User: Bacterial thioredoxin offers a shallow site where exposed backbone and greasy side chains lie between charged residues. How does a 70-residue minibinder satisfy those polar groups while covering the nonpolar ones?

Target: MTDKSILLRCIHCRTINRVATGRLTDNPKCGKCKTFLEFPDRPVDVTAANFDQEILVWPGVVLVEFWASWCGACRMISPAIDELARERPGLLKVAKINVDYESSLGARFGIKATPTFLLYQNGRKLNEIAGALPKTDLERWIDSSIRN

Starting binder: SRRAMLAEMADLADQLFPFGIRLGFAPLPGGTIWEYYNKRTKEPREFDDLADYLAFLRRALRRARRRRRR

Reply: Every structure and outcome here is computed rather than measured. Initially, the binder's first strand hydrogen-bonds to the backbone of target Thr114 and Ala132. Its first helix meets target Lys112, and its second strand reaches target Trp70, Gly72 and Ala73. From here on, residues numbered below 40 are the binder's and the rest are the target's. Each trial is compared with the parent, the best design so far.

User: The first trial is Ala10Glu+Pro27Val. Ala10, in the helix, touches Lys112, while Pro27, in the first strand, rests on Gly131 and Ala132. What happens?

Reply: Predicted affinity rises sharply, and both changes are carried forward. Glu10 still touches Lys112, while Val27 contacts Leu133 and makes a backbone hydrogen bond with Ala132. Replacing proline frees an amide for strand pairing, a plausible explanation, though neither change is tested alone.

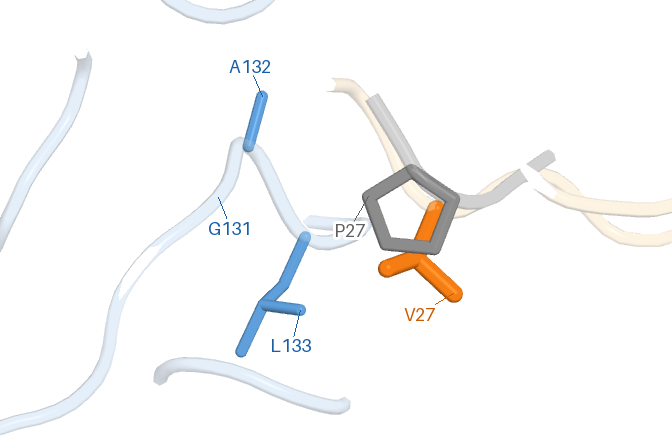
Pro27Val beside target Gly131, Ala132 and Leu133, with the old side chain gray, the new one orange and target residues blue. Dashes in these pictures mark polar contacts in a single prediction; the text counts only contacts that most of the models share.

User: What about Arg22Glu? This first-strand arginine lies against Trp70.

Reply: It scores far below the parent. Glu22 touches and hydrogen-bonds to Trp70 but sits near Asp100, and Glu10 loses contact with Lys112. Repulsion between Glu22 and Asp100 probably outweighs the new bond.

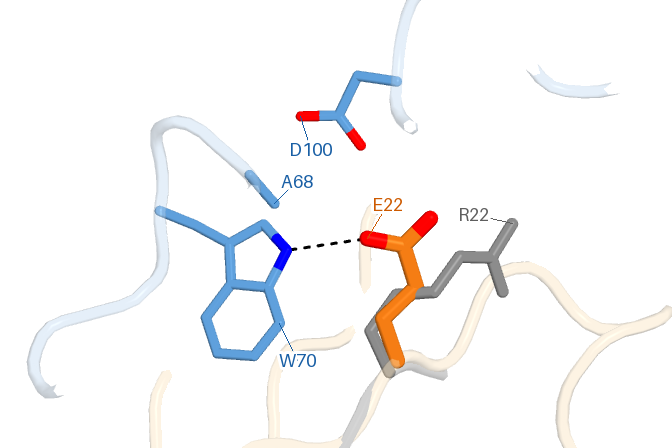
Arg22Glu with target Ala68, Trp70 and Asp100.

User: Gly24, on the same strand, only grazes Ala113 and Thr114. How does Gly24Thr fare?

Reply: Predicted affinity falls steeply, and the binder cannot be placed reliably. Threonine's branched side chain may be too bulky this close to the target.

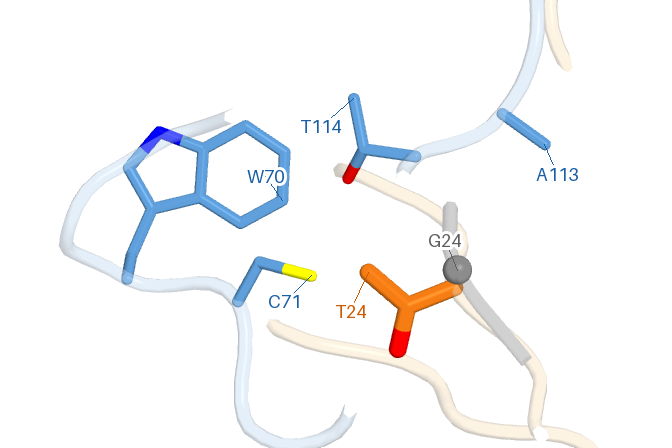
Gly24Thr with target Trp70, Cys71, Ala113 and Thr114.

User: Lys39Ser changes a loop residue that forms a salt bridge with Asp100. What follows?

Reply: The variant scores below the parent. Ser39 makes no lasting contact with the target, so losing the charge pair is the likely cost.

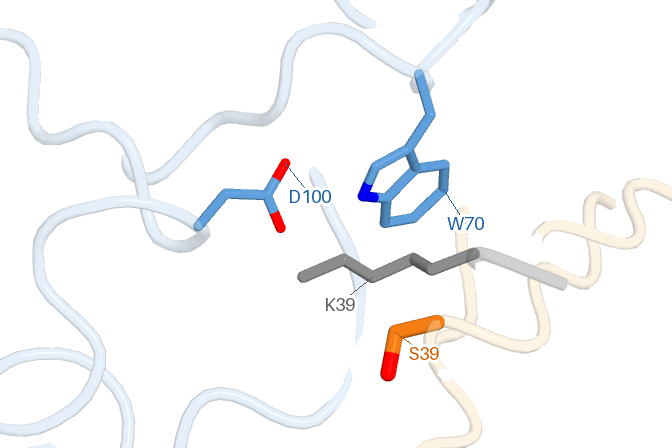
Lys39Ser with target Trp70 and Asp100.

User: Next is Leu23His+Glu35Asp. Leu23 pairs its backbone with Thr114. Glu35, in the second strand, nestles against Gly72 and Ala73 and hydrogen-bonds to their backbone.

Reply: The pair scores far below the parent. No dependable binding arrangement emerges, so there are no new contacts to interpret, and this trial cannot divide the blame.

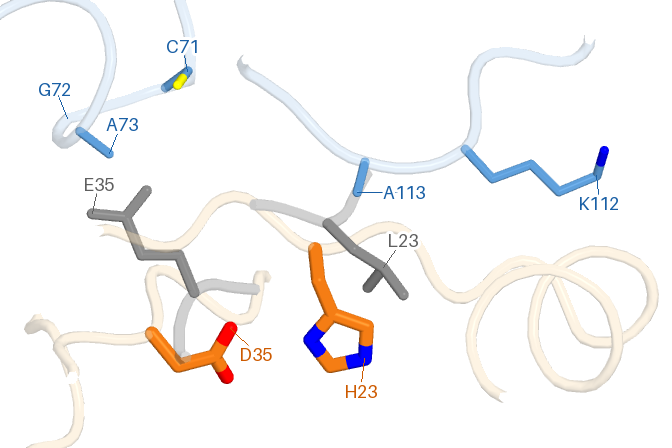
Leu23His+Glu35Asp with target Cys71, Gly72, Ala73, Lys112 and Ala113.

User: And Leu28Ile, where the first-strand leucine leans on Met76?

Reply: Predicted affinity is essentially unchanged, and the parent stays. Ile28 also meets Met76, and Val27 gains contact with Pro134. The two isomers seem to cover the methionine about equally well.

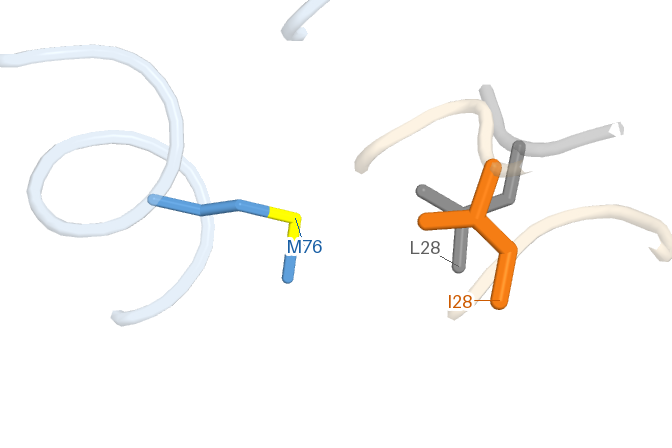
Leu28Ile beside target Met76.

User: Phe17, in the first helix, has no consistent target contact. What does Phe17Arg do?

Reply: Predicted affinity rises, making this the new parent. Arg17 hydrogen-bonds to the backbone of Ile111. Its long side chain presumably brings a donor to a carbonyl that phenylalanine cannot satisfy.

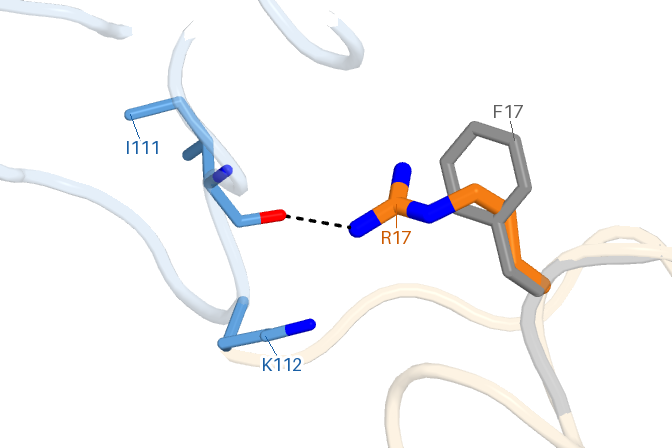
Phe17Arg with target Ile111 and Lys112.

User: How about Glu10Leu+Ala26Val? Glu10 touches Lys112, and Ala26, in the first strand, sits against Ala73 and Met76.

Reply: Together they score below the parent. Leu10 still touches Lys112, and Val26 adds Ala132 to the existing partners. Removing a negative charge near lysine or crowding position 26 could be responsible, but the contacts don't settle it.

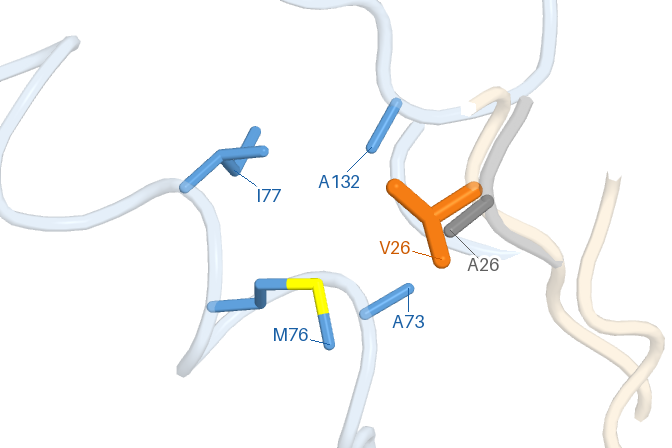
Ala26Val with target Ala73, Met76, Ile77 and Ala132.

User: Leu23Lys changes the residue whose backbone pairs with Thr114. What is the result?

Reply: There is a large fall in predicted affinity, and the binder's placement becomes uncertain. Lysine could make the same backbone bond, so leucine's nonpolar side chain may be supporting the strand or the binder's fold.

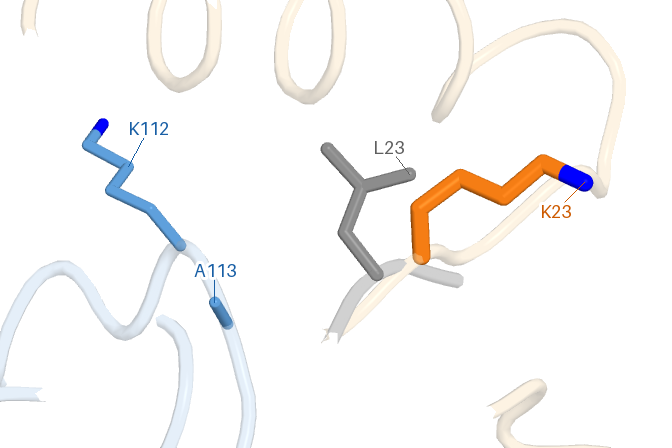
Leu23Lys, with the variant laid onto the earlier design's pose, near target Lys112 and Ala113.

User: What of Glu35Arg, at the glutamate bonded to the Gly72 and Ala73 backbone?

Reply: It scores far below the parent and yields no trustworthy complex. Those target residues begin a helix, where exposed amides favor a negatively charged acceptor. Arginine, a positive donor, is probably mismatched there.

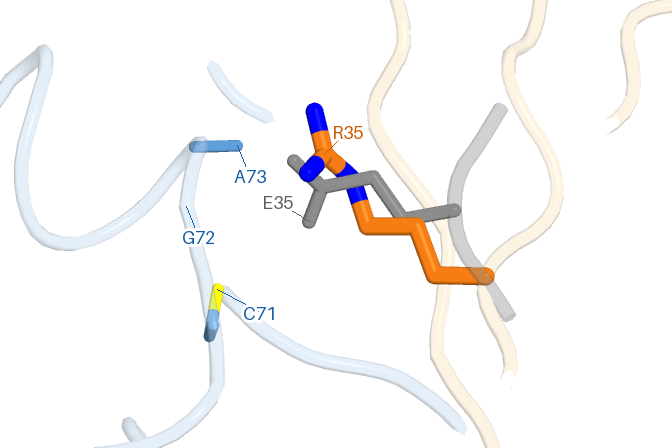
Glu35Arg with target Cys71, Gly72 and Ala73.

User: Val27 pairs with Ala132 and touches Leu133. How does Val27Tyr compare?

Reply: It scores about level with the parent, so valine stays. Tyr27 keeps the same backbone bond and Leu133 contact, suggesting that the backbone matters more here than side-chain size.

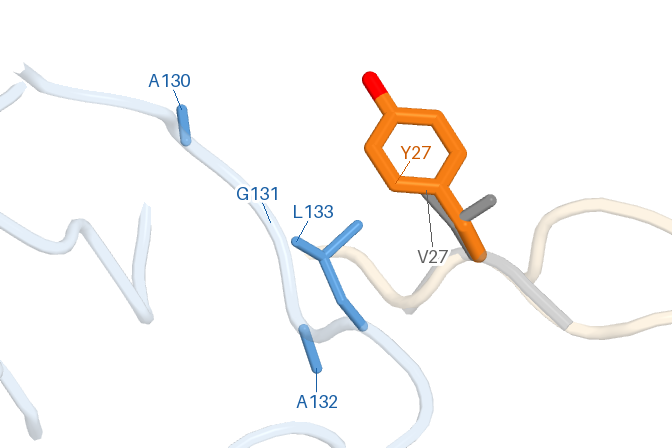
Val27Tyr with target Ala130, Gly131, Ala132 and Leu133.

User: What does Glu35Asp do alone, given glutamate's bonds to Gly72 and Ala73?

Reply: Predicted affinity falls a long way. The binder sits differently, and Asp35 has no persistent target partner. With the charge preserved, the likely problem is aspartate's shorter reach. This change could account for the earlier Leu23His+Glu35Asp result, though the histidine's effect remains unknown.

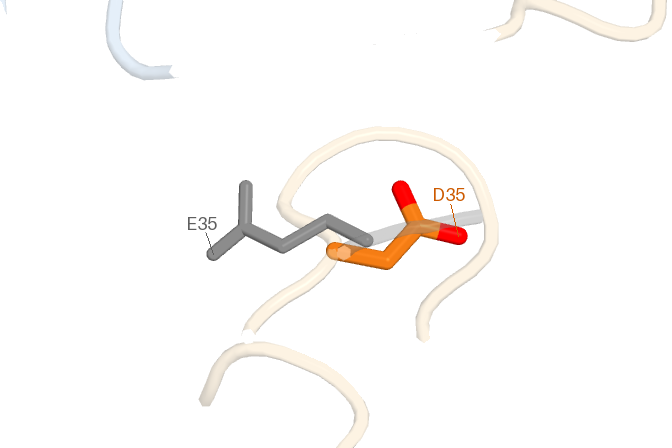
Glu35Asp, with the old binder laid onto the new pose and no target residue near enough to draw.

User: And Arg22Gln, replacing the arginine that lies on Trp70?

Reply: This one scores below the parent. Gln22 touches Trp70 and hydrogen-bonds to it and to Asp100, while Glu35 trades packing against Ala73 for Trp70. Taken with the larger loss for glutamate, this suggests that positive charge suits a spot between an aromatic ring and an acid.

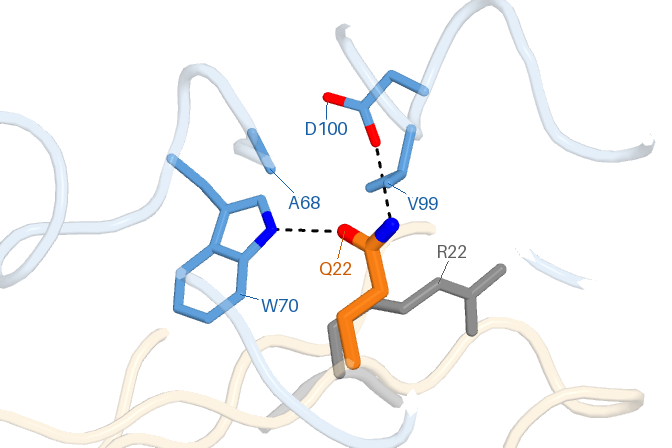
Arg22Gln with target Ala68, Trp70, Val99 and Asp100.

User: In Glu10Asp+Tyr37Lys, the old glutamate touches Lys112 and the second-strand tyrosine rests on Trp70. What comes of it?

Reply: Predicted affinity falls heavily. Both new residues keep those partners, though Glu35 stops packing against Ala73. Lysine may replace an aromatic ring poorly against tryptophan, but the shorter acid at position 10 could also contribute.

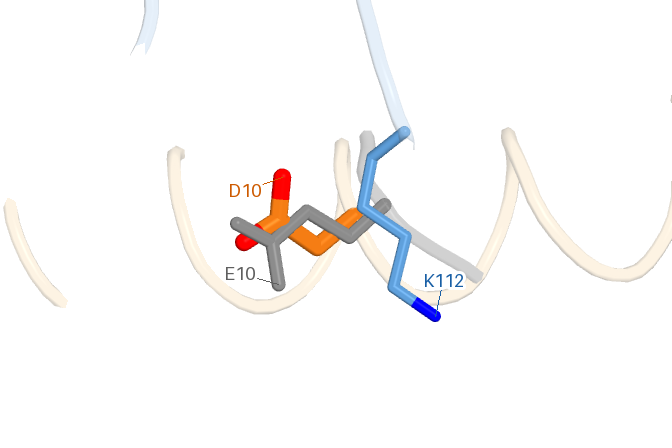
Glu10Asp beside target Lys112.

User: How does Leu23Glu do, again where the backbone pairs with Thr114?

Reply: It scores far below the parent. Glu23 keeps that bond and touches Ala113, and Arg17 gains a hydrogen bond to the Lys112 backbone. However, Glu10 and Ala13 lose Lys112, and Ala26 loses Ala73. Since either charge fares badly here, the position probably needs a nonpolar side chain to keep its surroundings seated.

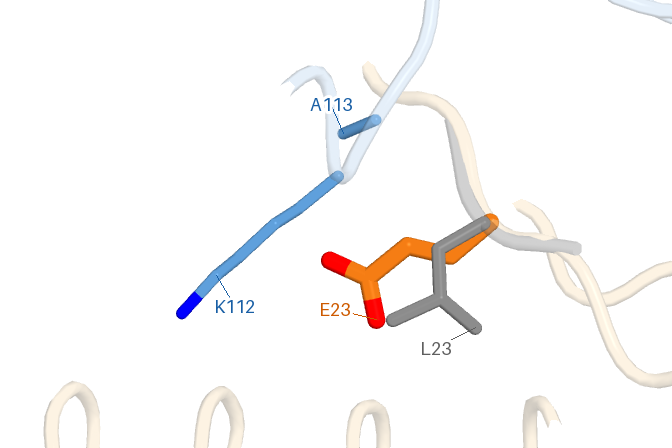
Leu23Glu with target Lys112 and Ala113.

User: What about Gly24Ala, at the glycine that skims Ala113 and Thr114?

Reply: It scores above the parent and is kept. Ala24 fits against Trp70 and Cys71, although Glu35 no longer packs against Ala73. A methyl group seems to fill a gap too small for threonine.

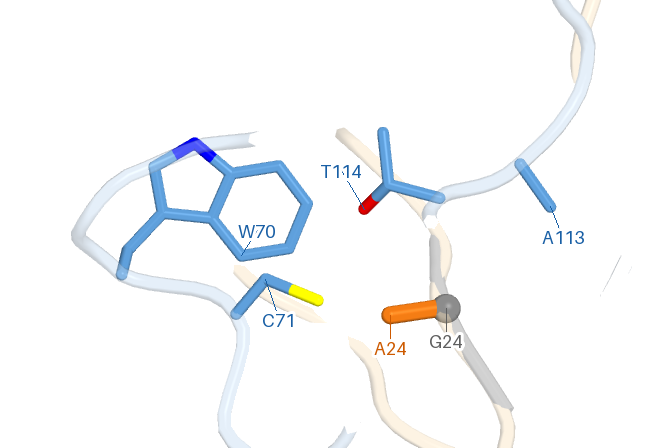
Gly24Ala with target Trp70, Cys71, Ala113 and Thr114.

User: Which design is best overall?

Reply: The one carrying Ala10Glu+Phe17Arg+Gly24Ala+Pro27Val scores far above the start, with a confidently predicted interface.

Final binder: SRRAMLAEMEDLADQLRPFGIRLAFAVLPGGTIWEYYNKRTKEPREFDDLADYLAFLRRALRRARRRRRR

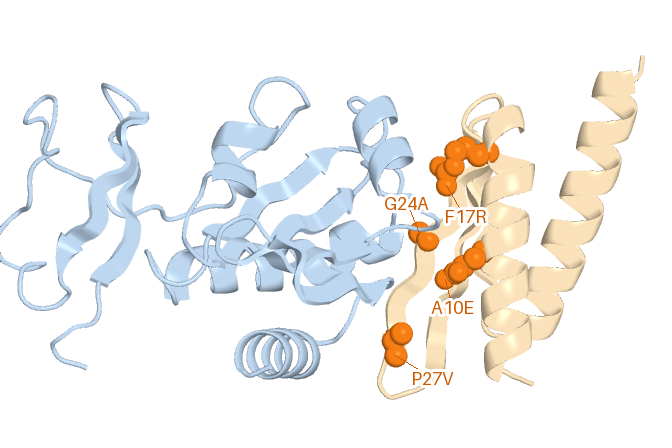
The whole final complex, with the target pale blue, the binder pale orange and side chains that differ from the start as orange spheres.

User: So what does this target want from a binder?

Reply: The predictions favor a strand whose backbone pairs with target Thr114 and Ala132 through binder positions 23, 25 and 27. Along it, they favor leucine at 23, a small alanine at 24, and valine or tyrosine at 27, probably for the amide that proline lacks. Phe25, never varied, covers Ala113, Ala130 and Gly131, while Ala26 and either leucine or isoleucine at 28 cover Met76.

Around that strand, they favor glutamate at 35 to reach the Gly72 and Ala73 backbone, arginine at 17 for the Ile111 backbone, and positive residues at 22 and 39 near Trp70 and Asp100. Tyr37 lies on Trp70, and Glu10, Ala13 and Asp14 surround Lys112, though their separate contributions are untested.

The changes to avoid, for predicted affinity, are charge at 23, threonine's bulk at 24, a shorter or positive side chain at 35, and loss of positive charge at 22 or 39, especially an acid at 22.